Designing an antibody against the toxin RelE

The target is the bacterial addiction module toxin RelE, whose residues carry no prefix here: MSRIVTFYKTIDGRCPIQYFLDSLPSKVTQKVTWILSLLEDLDVVPSSYFKKLVGTEEIWECRIQFGSNAYRIFCFFVDNSVIVLTHGFIKKSQKIPKYEIEKAEAYRRDFLERRKRHE

The starting antibody Fv, with heavy (H:) and light (L:) chains each numbered sequentially, is: VH: EVQLVESGGGLVKPGGSLRLSCAASGFTFSIHRMNWVRQAPGKGLEWVGRIKSKGNGAPTDYAAPVKGRFTISRDDSKNTLYLQMNSLKSEDTAVYYCTTEPISVRDYNGLAYWGQGTLVTVSS VL: QSVLTQPPSVSGAPGQRVTISCTGSSSNIGGGNWVYWYQQLPGTAPKLIIYGNSNRPSGVPDRFSASKSGPSASLAITGLQAEDEADYYCQSYDDSLGDAEVFGTGTKVTVL

Predicted structure:
Amino acid sequence: MSRIVTFYKTIDGRCPIQYFLDSLPSKVTQKVTWILSLLEDLDVVPSSYFKKLVGTEEIWECRIQFGSNAYRIFCFFVDNSVIVLTHGFIKKSQKIPKYEIEKAEAYRRDFLERRKRHE
Amino acid sequence: EVQLVESGGGLVKPGGSLRLSCAASGFTFSIHRMNWVRQAPGKGLEWVGRIKSKGNGAPTDYAAPVKGRFTISRDDSKNTLYLQMNSLKSEDTAVYYCTTEPISVRDYNGLAYWGQGTLVTVSS
Amino acid sequence: QSVLTQPPSVSGAPGQRVTISCTGSSSNIGGGNWVYWYQQLPGTAPKLIIYGNSNRPSGVPDRFSASKSGPSASLAITGLQAEDEADYYCQSYDDSLGDAEVFGTGTKVTVL
Repeated sequence: MSRIVTFYKTIDGRCPIQYFLDSLPSKVTQKVTWILSLLEDLDVVPSSYFKKLVGTEEIWECRIQFGSNAYRIFCFFVDNSVIVLTHGFIKKSQKIPKYEIEKAEAYRRDFLERRKRHE
Repeated sequence: EVQLVESGGGLVKPGGSLRLSCAASGFTFSIHRMNWVRQAPGKGLEWVGRIKSKGNGAPTDYAAPVKGRFTISRDDSKNTLYLQMNSLKSEDTAVYYCTTEPISVRDYNGLAYWGQGTLVTVSS
Repeated sequence: QSVLTQPPSVSGAPGQRVTISCTGSSSNIGGGNWVYWYQQLPGTAPKLIIYGNSNRPSGVPDRFSASKSGPSASLAITGLQAEDEADYYCQSYDDSLGDAEVFGTGTKVTVL
């Protein structure tokens, strides 16, 4: 089963995930891009790269380790075949900040509300 | 579709200044990083510099031969990239291309879109 | 600033296979940065034909292929055609100068 990975955009055209990717050193972005392509190409993605975030919402995390830095990209599924990336950040402690989770959930709600109006 | 059109090239004496423009269309300019690449007559490609999005503070990076003499800027309201060239030398004679890298899941960091270039000639 | 080394020219008859090498250093290709390839037809802007070491953009024929091993990369053109006569450049990023982009020296492909 192939999937499509897409980027969330705000109503005014900003793209948080693209700003994040653009902020990274090229070798980090190259590894991120490779891992994101696995989401499209593999039926089962190793949990070292892709894992459901524990909680009540349908948020998943794409996990990238490069050198001493741990990077995270939050995303959610639509119709089991589309993955929408919300934003990325550098994980600075063992616990993911509540703010990052709330941001991903707000972006998911915005995406789904606008999709409903289009349908 | 995607178009990049350079302008402002011409003949200039050594020590002079020139400003190049690159008009962009067919994509969301404000979220893309932009590059300048040059090619001296009969020679290979040489990266000149890069400017990232204003969402990231529009940081710039330059190749060593032009650092301190060239300045890259952008005006997102006009979808336009600029290259200010000061203290020009004969070795700056080249066709100057603007280019951009699409950011996507599969093809990030490739210089996928190029303008046709504008010729800068620095001669005494 | 670092440069990637390519042979100045290669040639082949129509239908043959040619390969173009691209050799870098530990600060670019050998350090794990990806390799990109560009075709430049006479009098035109460069065109991206290989990205991310081995992938073809839409519209690039499958007779173009590429690979990377250690500090080196290779572009292969099979079924050589007259329209393949062009200059070819590899490109990568160099860690030593804050992600500066570096191009290869260029290879002229001649179709005999």

All structures and binding effects described here are predicted by computation, and none is measured in a laboratory.

Where does a design with H:I103L stand relative to the starting antibody? Behind it in predicted binding. H:I103, in CDR-H3, rests against the target's Q18, and leucine does the same. The two side chains are equally large and hydrophobic and differ only in where they branch, so the contacts do not explain the drop. The starting antibody remains the current lead.

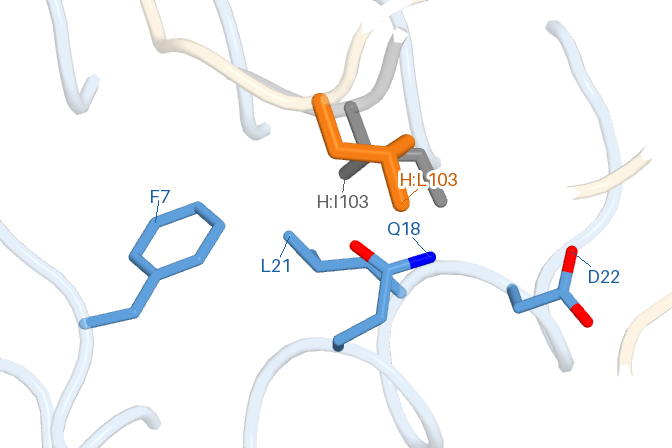
H:I103L is shown near F7, Q18, L21 and D22, with the old side chain in gray, the new one in orange and target residues in blue. Here and below, any dashes link polar atoms that lie close in one sampled model; the description keeps to bonds found in a majority of the models.

What are H:I31T and H:Y108R together likely to do to binding? Diminish it, by the prediction. In CDR-H1, H:I31 lies against C15, Q18 and Y19, and the more polar threonine lets go of C15. In CDR-H3, H:Y108 gives up its packing on T29 and T33, and the arginine forms a salt bridge with E40. Meanwhile H:R106 loses its own bridges to E40 and D41. The new charge may merely displace an existing one, though either edit could be responsible. Neither is kept.

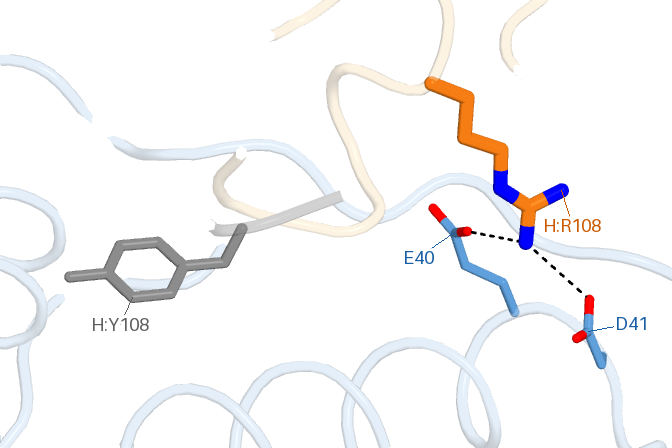
H:Y108R is shown with E40 and D41, the old binder laid onto the new pose.

Should H:G110A go into the next round of affinity maturation? Yes, it is predicted to boost binding. This CDR-H3 position makes no lasting contact with the target as either glycine or alanine, but the interface shifts. H:Y108 gains a hydrogen bond to D22 and L:Y93 one to the backbone of S26, while H:S53 and H:N56 lose their hydrogen bonds to D22. Alanine allows fewer backbone conformations than glycine, so it may steady the loop in a useful shape. This design becomes the current lead.

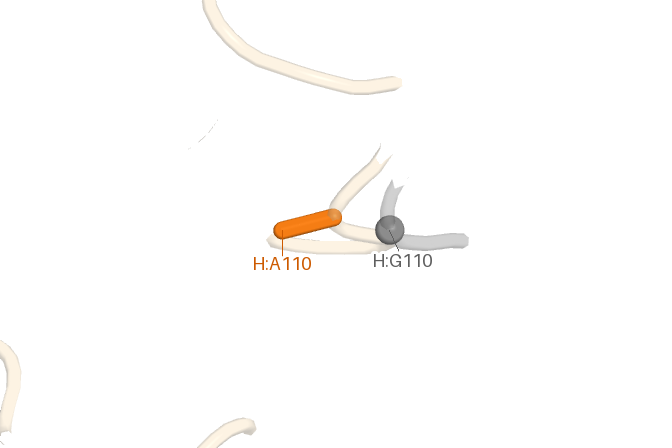
H:G110A is shown with no target residue near enough to draw.

Where does the design with H:Y108G and L:Y93Q land relative to the current lead? Below it in predicted binding. H:Y108 hydrogen bonds to Q18 and D22 and packs against L21 and T29, whereas glycine only grazes T33. In CDR-L3, L:Y93 lies along S26 and K27 and hydrogen bonds to the S26 backbone and Q30, and glutamine retains just the packing on S26. Tyrosine offers a broad ring and a hydroxyl together, which probably suits this partly polar surface, but the cost cannot be divided between the edits. Both are dropped.

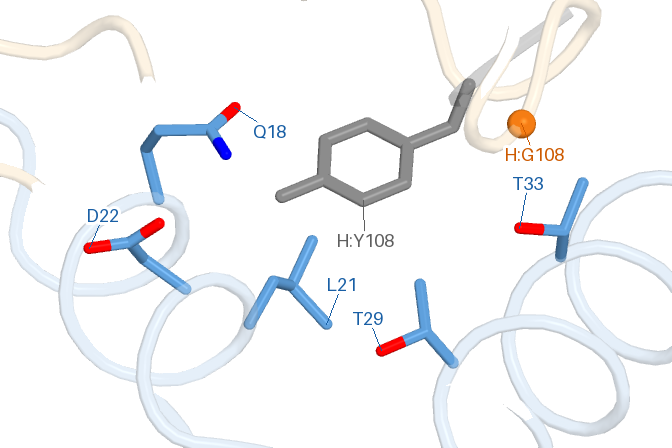
H:Y108G is shown with Q18, L21, D22, T29 and T33.

Would H:R106K strengthen the antibody's grip on the target? No, predicted binding stays roughly where it is. Like arginine, lysine reaches from CDR-H3 to pack on E40 and form salt bridges with E40 and D41, although L:Y93 loses its bond to the S26 backbone. Either long, positive side chain appears to suit this acidic patch. The current lead keeps its arginine.

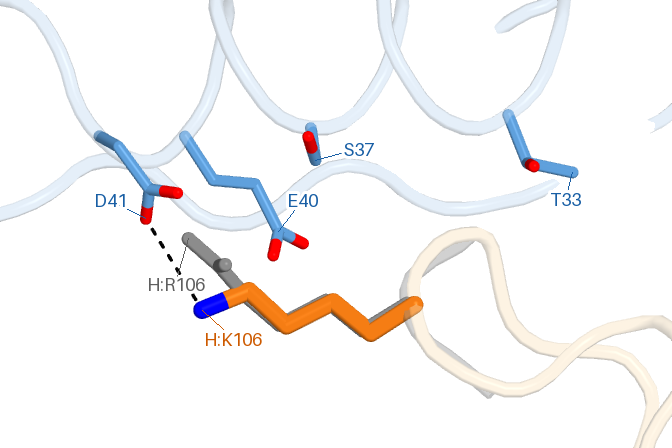
H:R106K is shown with T33, S37, E40 and D41.

Is the pairing of H:I103L and H:R106K expected to enhance affinity, reduce it or be neutral? Neutral. H:I103 touches F7 and Q18 in the current lead, while leucine finds no stable partner. This time the lysine leaves E40 and D41, and its backbone hydrogen bonds to T33. Elsewhere, H:S53 and H:N56 regain bonds to D22, which may offset the losses. The salt bridges at H:106 thus seem dispensable in this setting. The pair is not carried forward.

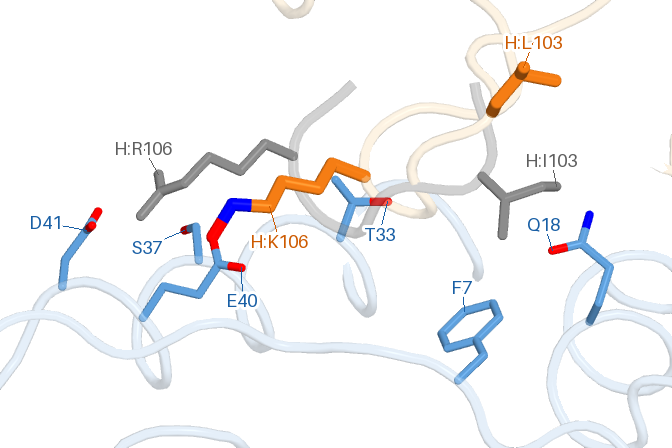
H:R106K and H:I103L are shown with F7, Q18, T33, S37, E40 and D41.

Where does a design with H:S53T and L:D95A stand against the current lead? Far behind in predicted binding. Beforehand, H:S53 in CDR-H2 sits against Y19, and L:D95 in CDR-L3 forms a salt bridge with K27. The edited antibody cannot be placed reliably on the target, so there are no new contacts to read. Threonine's extra methyl group might crowd Y19, and alanine cannot pair with the charge of K27. Either or both could matter, and both edits are discarded.

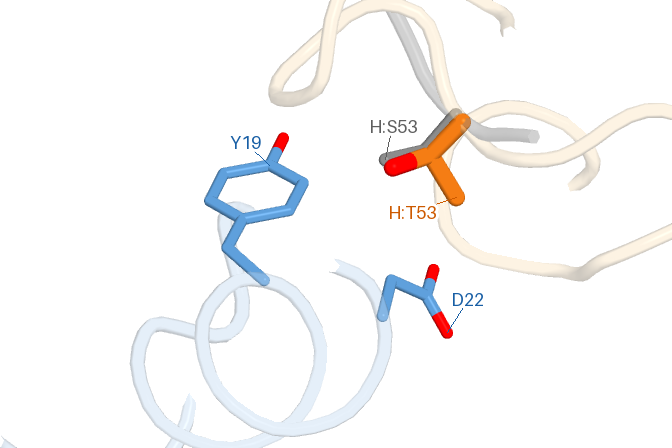
H:S53T is shown with Y19 and D22.

What is H:I103L alone likely to do, now that H:A110 is in place? Likely nothing to predicted binding. The contacts with F7 and Q18 go, as do the packing of H:V105 on V5 and L36 and the bridge from H:R106 to D41. In exchange, H:S53 and H:N56 bond to D22, and H:N56 settles against S23. The same edit sets the starting antibody back, so its effect seems to depend on the surrounding loop. The current lead is unchanged.

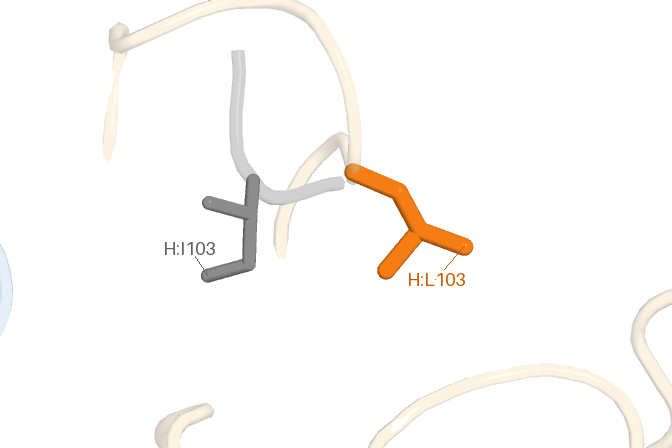
H:I103L is shown with the old binder laid onto the new pose and no target residue near enough to draw.

Should H:I31T and H:N109K go into the next round? They are optional, since predicted binding seems unaffected. Threonine at H:31 trades C15 for Q18 and stays against Y19. In CDR-H3, H:N109 only brushes S26, T29 and Q30, and the longer lysine hydrogen bonds to S26. However, H:Y108 loses its bonds to Q18 and D22, so gains and losses may cancel. Neither edit is taken up.

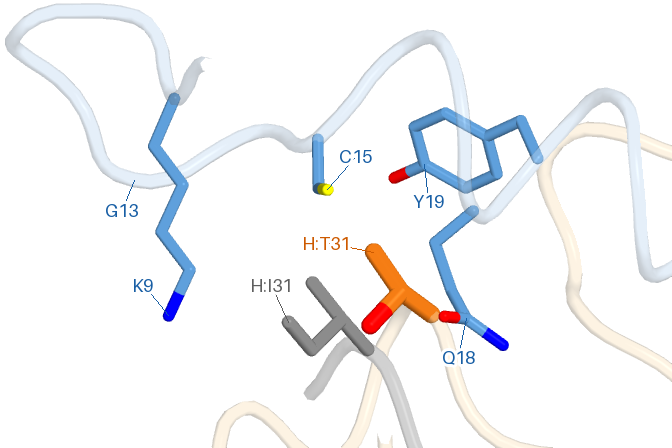
H:I31T is shown with K9, G13, C15, Q18 and Y19.

Where does the design with H:K52Y and L:Y93H land? Below the current lead, according to the prediction. H:K52, in CDR-H2, hydrogen bonds to the backbone of D22, whereas tyrosine only packs on that residue and brings no positive charge to it. Histidine at L:93 still touches S26, but loses K27 and the bonds to the S26 backbone and Q30. L:N33 and L:D99 also lose hydrogen bonds in that region. Both replacements of L:Y93 so far thin out the same network, although each comes with another edit. This pair is left behind.

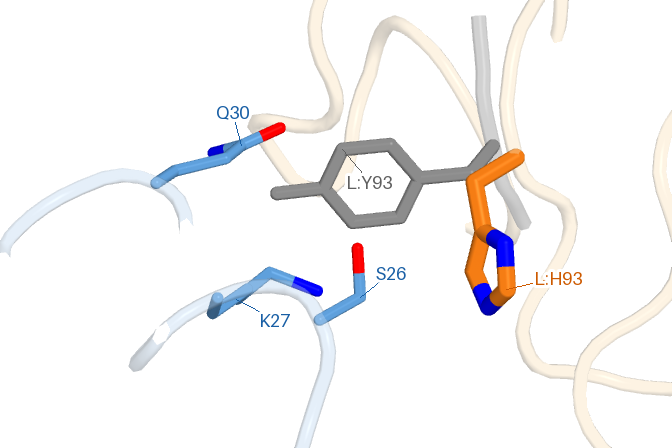
L:Y93H is shown with S26, K27 and Q30.

Would L:D99T tighten the grip? No, it is predicted to weaken it. L:D99, in CDR-L3, packs on S26 and hydrogen bonds to both its side chain and its backbone. Threonine holds no lasting contact, and L:Y93 loses its bond to the S26 backbone as well. A carboxylate can accept hydrogen bonds on both oxygens, which a lone hydroxyl probably cannot match here. Because the edit comes alone, the drop can be traced to this position, and the aspartate stays.

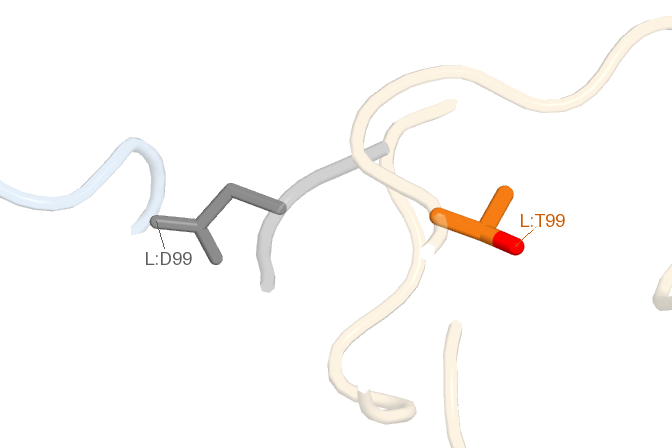
L:D99T is shown with the old binder laid onto the new pose and no target residue near enough to draw.

How would you classify H:I31V with H:R33H: enhancing, reducing or neutral? Strongly reducing, in terms of predicted affinity. In the current lead, H:I31 packs on C15 and Y19, and its CDR-H1 neighbor H:R33 forms a salt bridge with D22. No trustworthy binding geometry emerges after the edits. Valine is a modest trim, while histidine is shorter than arginine and mostly uncharged, making loss of the D22 bridge the likelier cause. That remains an inference, as neither edit is tried alone. Both are set aside.

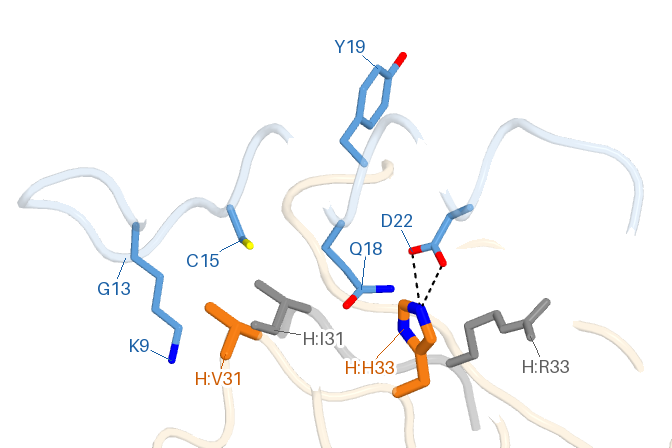
H:I31V and H:R33H are shown with K9, G13, C15, Q18, Y19 and D22.

Where does a design with H:I103L and H:N109F stand against the current lead? Ahead of it in predicted binding. Leucine stays against Q18 but loses F7. Where asparagine only skims S26, T29 and Q30, phenylalanine packs against them, and nearby H:V105 picks up S37 and H:Y108 picks up T33. Since H:I103L alone is neutral in this background, the gain probably comes from the ring filling space along the target's helix, though the edits may cooperate. Both enter the new current lead.

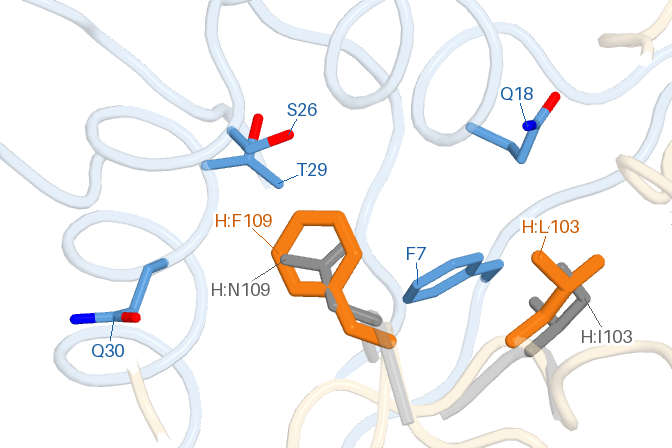
H:N109F and H:I103L are shown with F7, Q18, S26, T29 and Q30.

What are H:H32Y and H:E101R likely to do to binding? Likely nothing, by the prediction. H:32, in CDR-H1, has no persistent target contact before or after. H:E101, in CDR-H3, has none either, but arginine there forms a salt bridge with D22. H:R33 already pairs with that aspartate in the current lead, so another positive partner may add little. The edits are not kept.

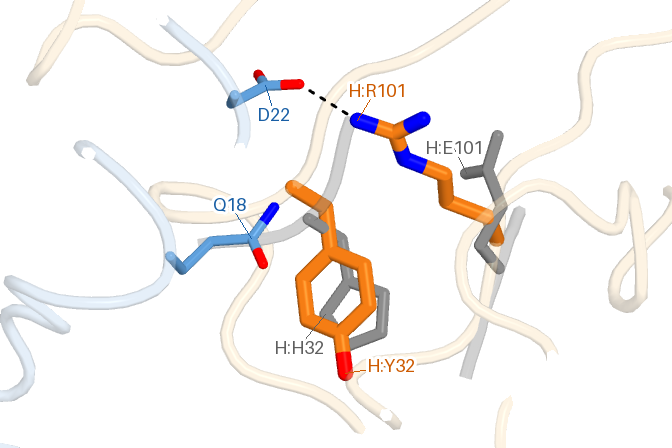
H:E101R and H:H32Y are shown with Q18 and D22.

The best design overall carries H:I103L, H:N109F and H:G110A, and is predicted to bind far better than the start, with a confidently modelled interface: VH: EVQLVESGGGLVKPGGSLRLSCAASGFTFSIHRMNWVRQAPGKGLEWVGRIKSKGNGAPTDYAAPVKGRFTISRDDSKNTLYLQMNSLKSEDTAVYYCTTEPLSVRDYFALAYWGQGTLVTVSS VL: QSVLTQPPSVSGAPGQRVTISCTGSSSNIGGGNWVYWYQQLPGTAPKLIIYGNSNRPSGVPDRFSASKSGPSASLAITGLQAEDEADYYCQSYDDSLGDAEVFGTGTKVTVL

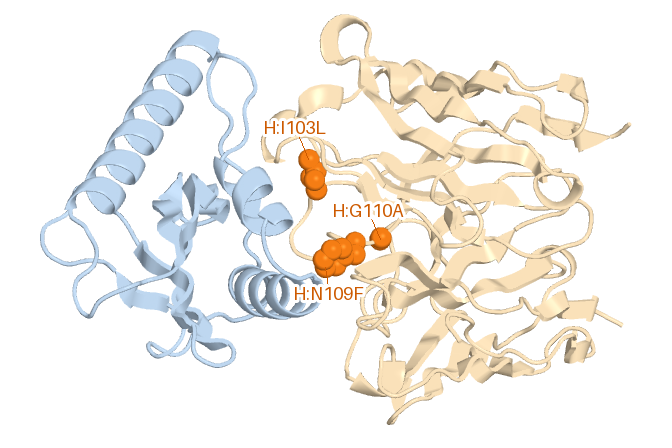
The final complex shows the target in pale blue, the binder in pale orange and the side chains that differ from the start as orange spheres.

What does RelE want from a binder? The predictions favor a CDR-H3 that covers its helical surface with rings and hydrophobic side chains: H:F109 on S26, T29 and Q30, H:Y108 across F7, L21, D22, T29 and T33, and H:V105 on V5, F7, L36 and S37. Alanine is preferred to glycine at H:110, despite making no steady contact. Around this core they favor matched polar partners: H:R33 and H:K52 at D22, L:D95 at K27, L:D99 at S26, and L:Y93 spanning S26, K27 and Q30, with CDR-L1 also holding K27 and Q30. There is more freedom at H:106, where arginine or lysine serves, and at H:103, where leucine is tolerated once H:A110 is present.

The predictions argue against replacing L:D99 with threonine and, less directly because those edits come in pairs, against giving up either tyrosine, removing the charges at H:33, H:52 or L:95, or enlarging H:S53. They show no benefit from directing extra positive charge at acidic residues that already have a partner.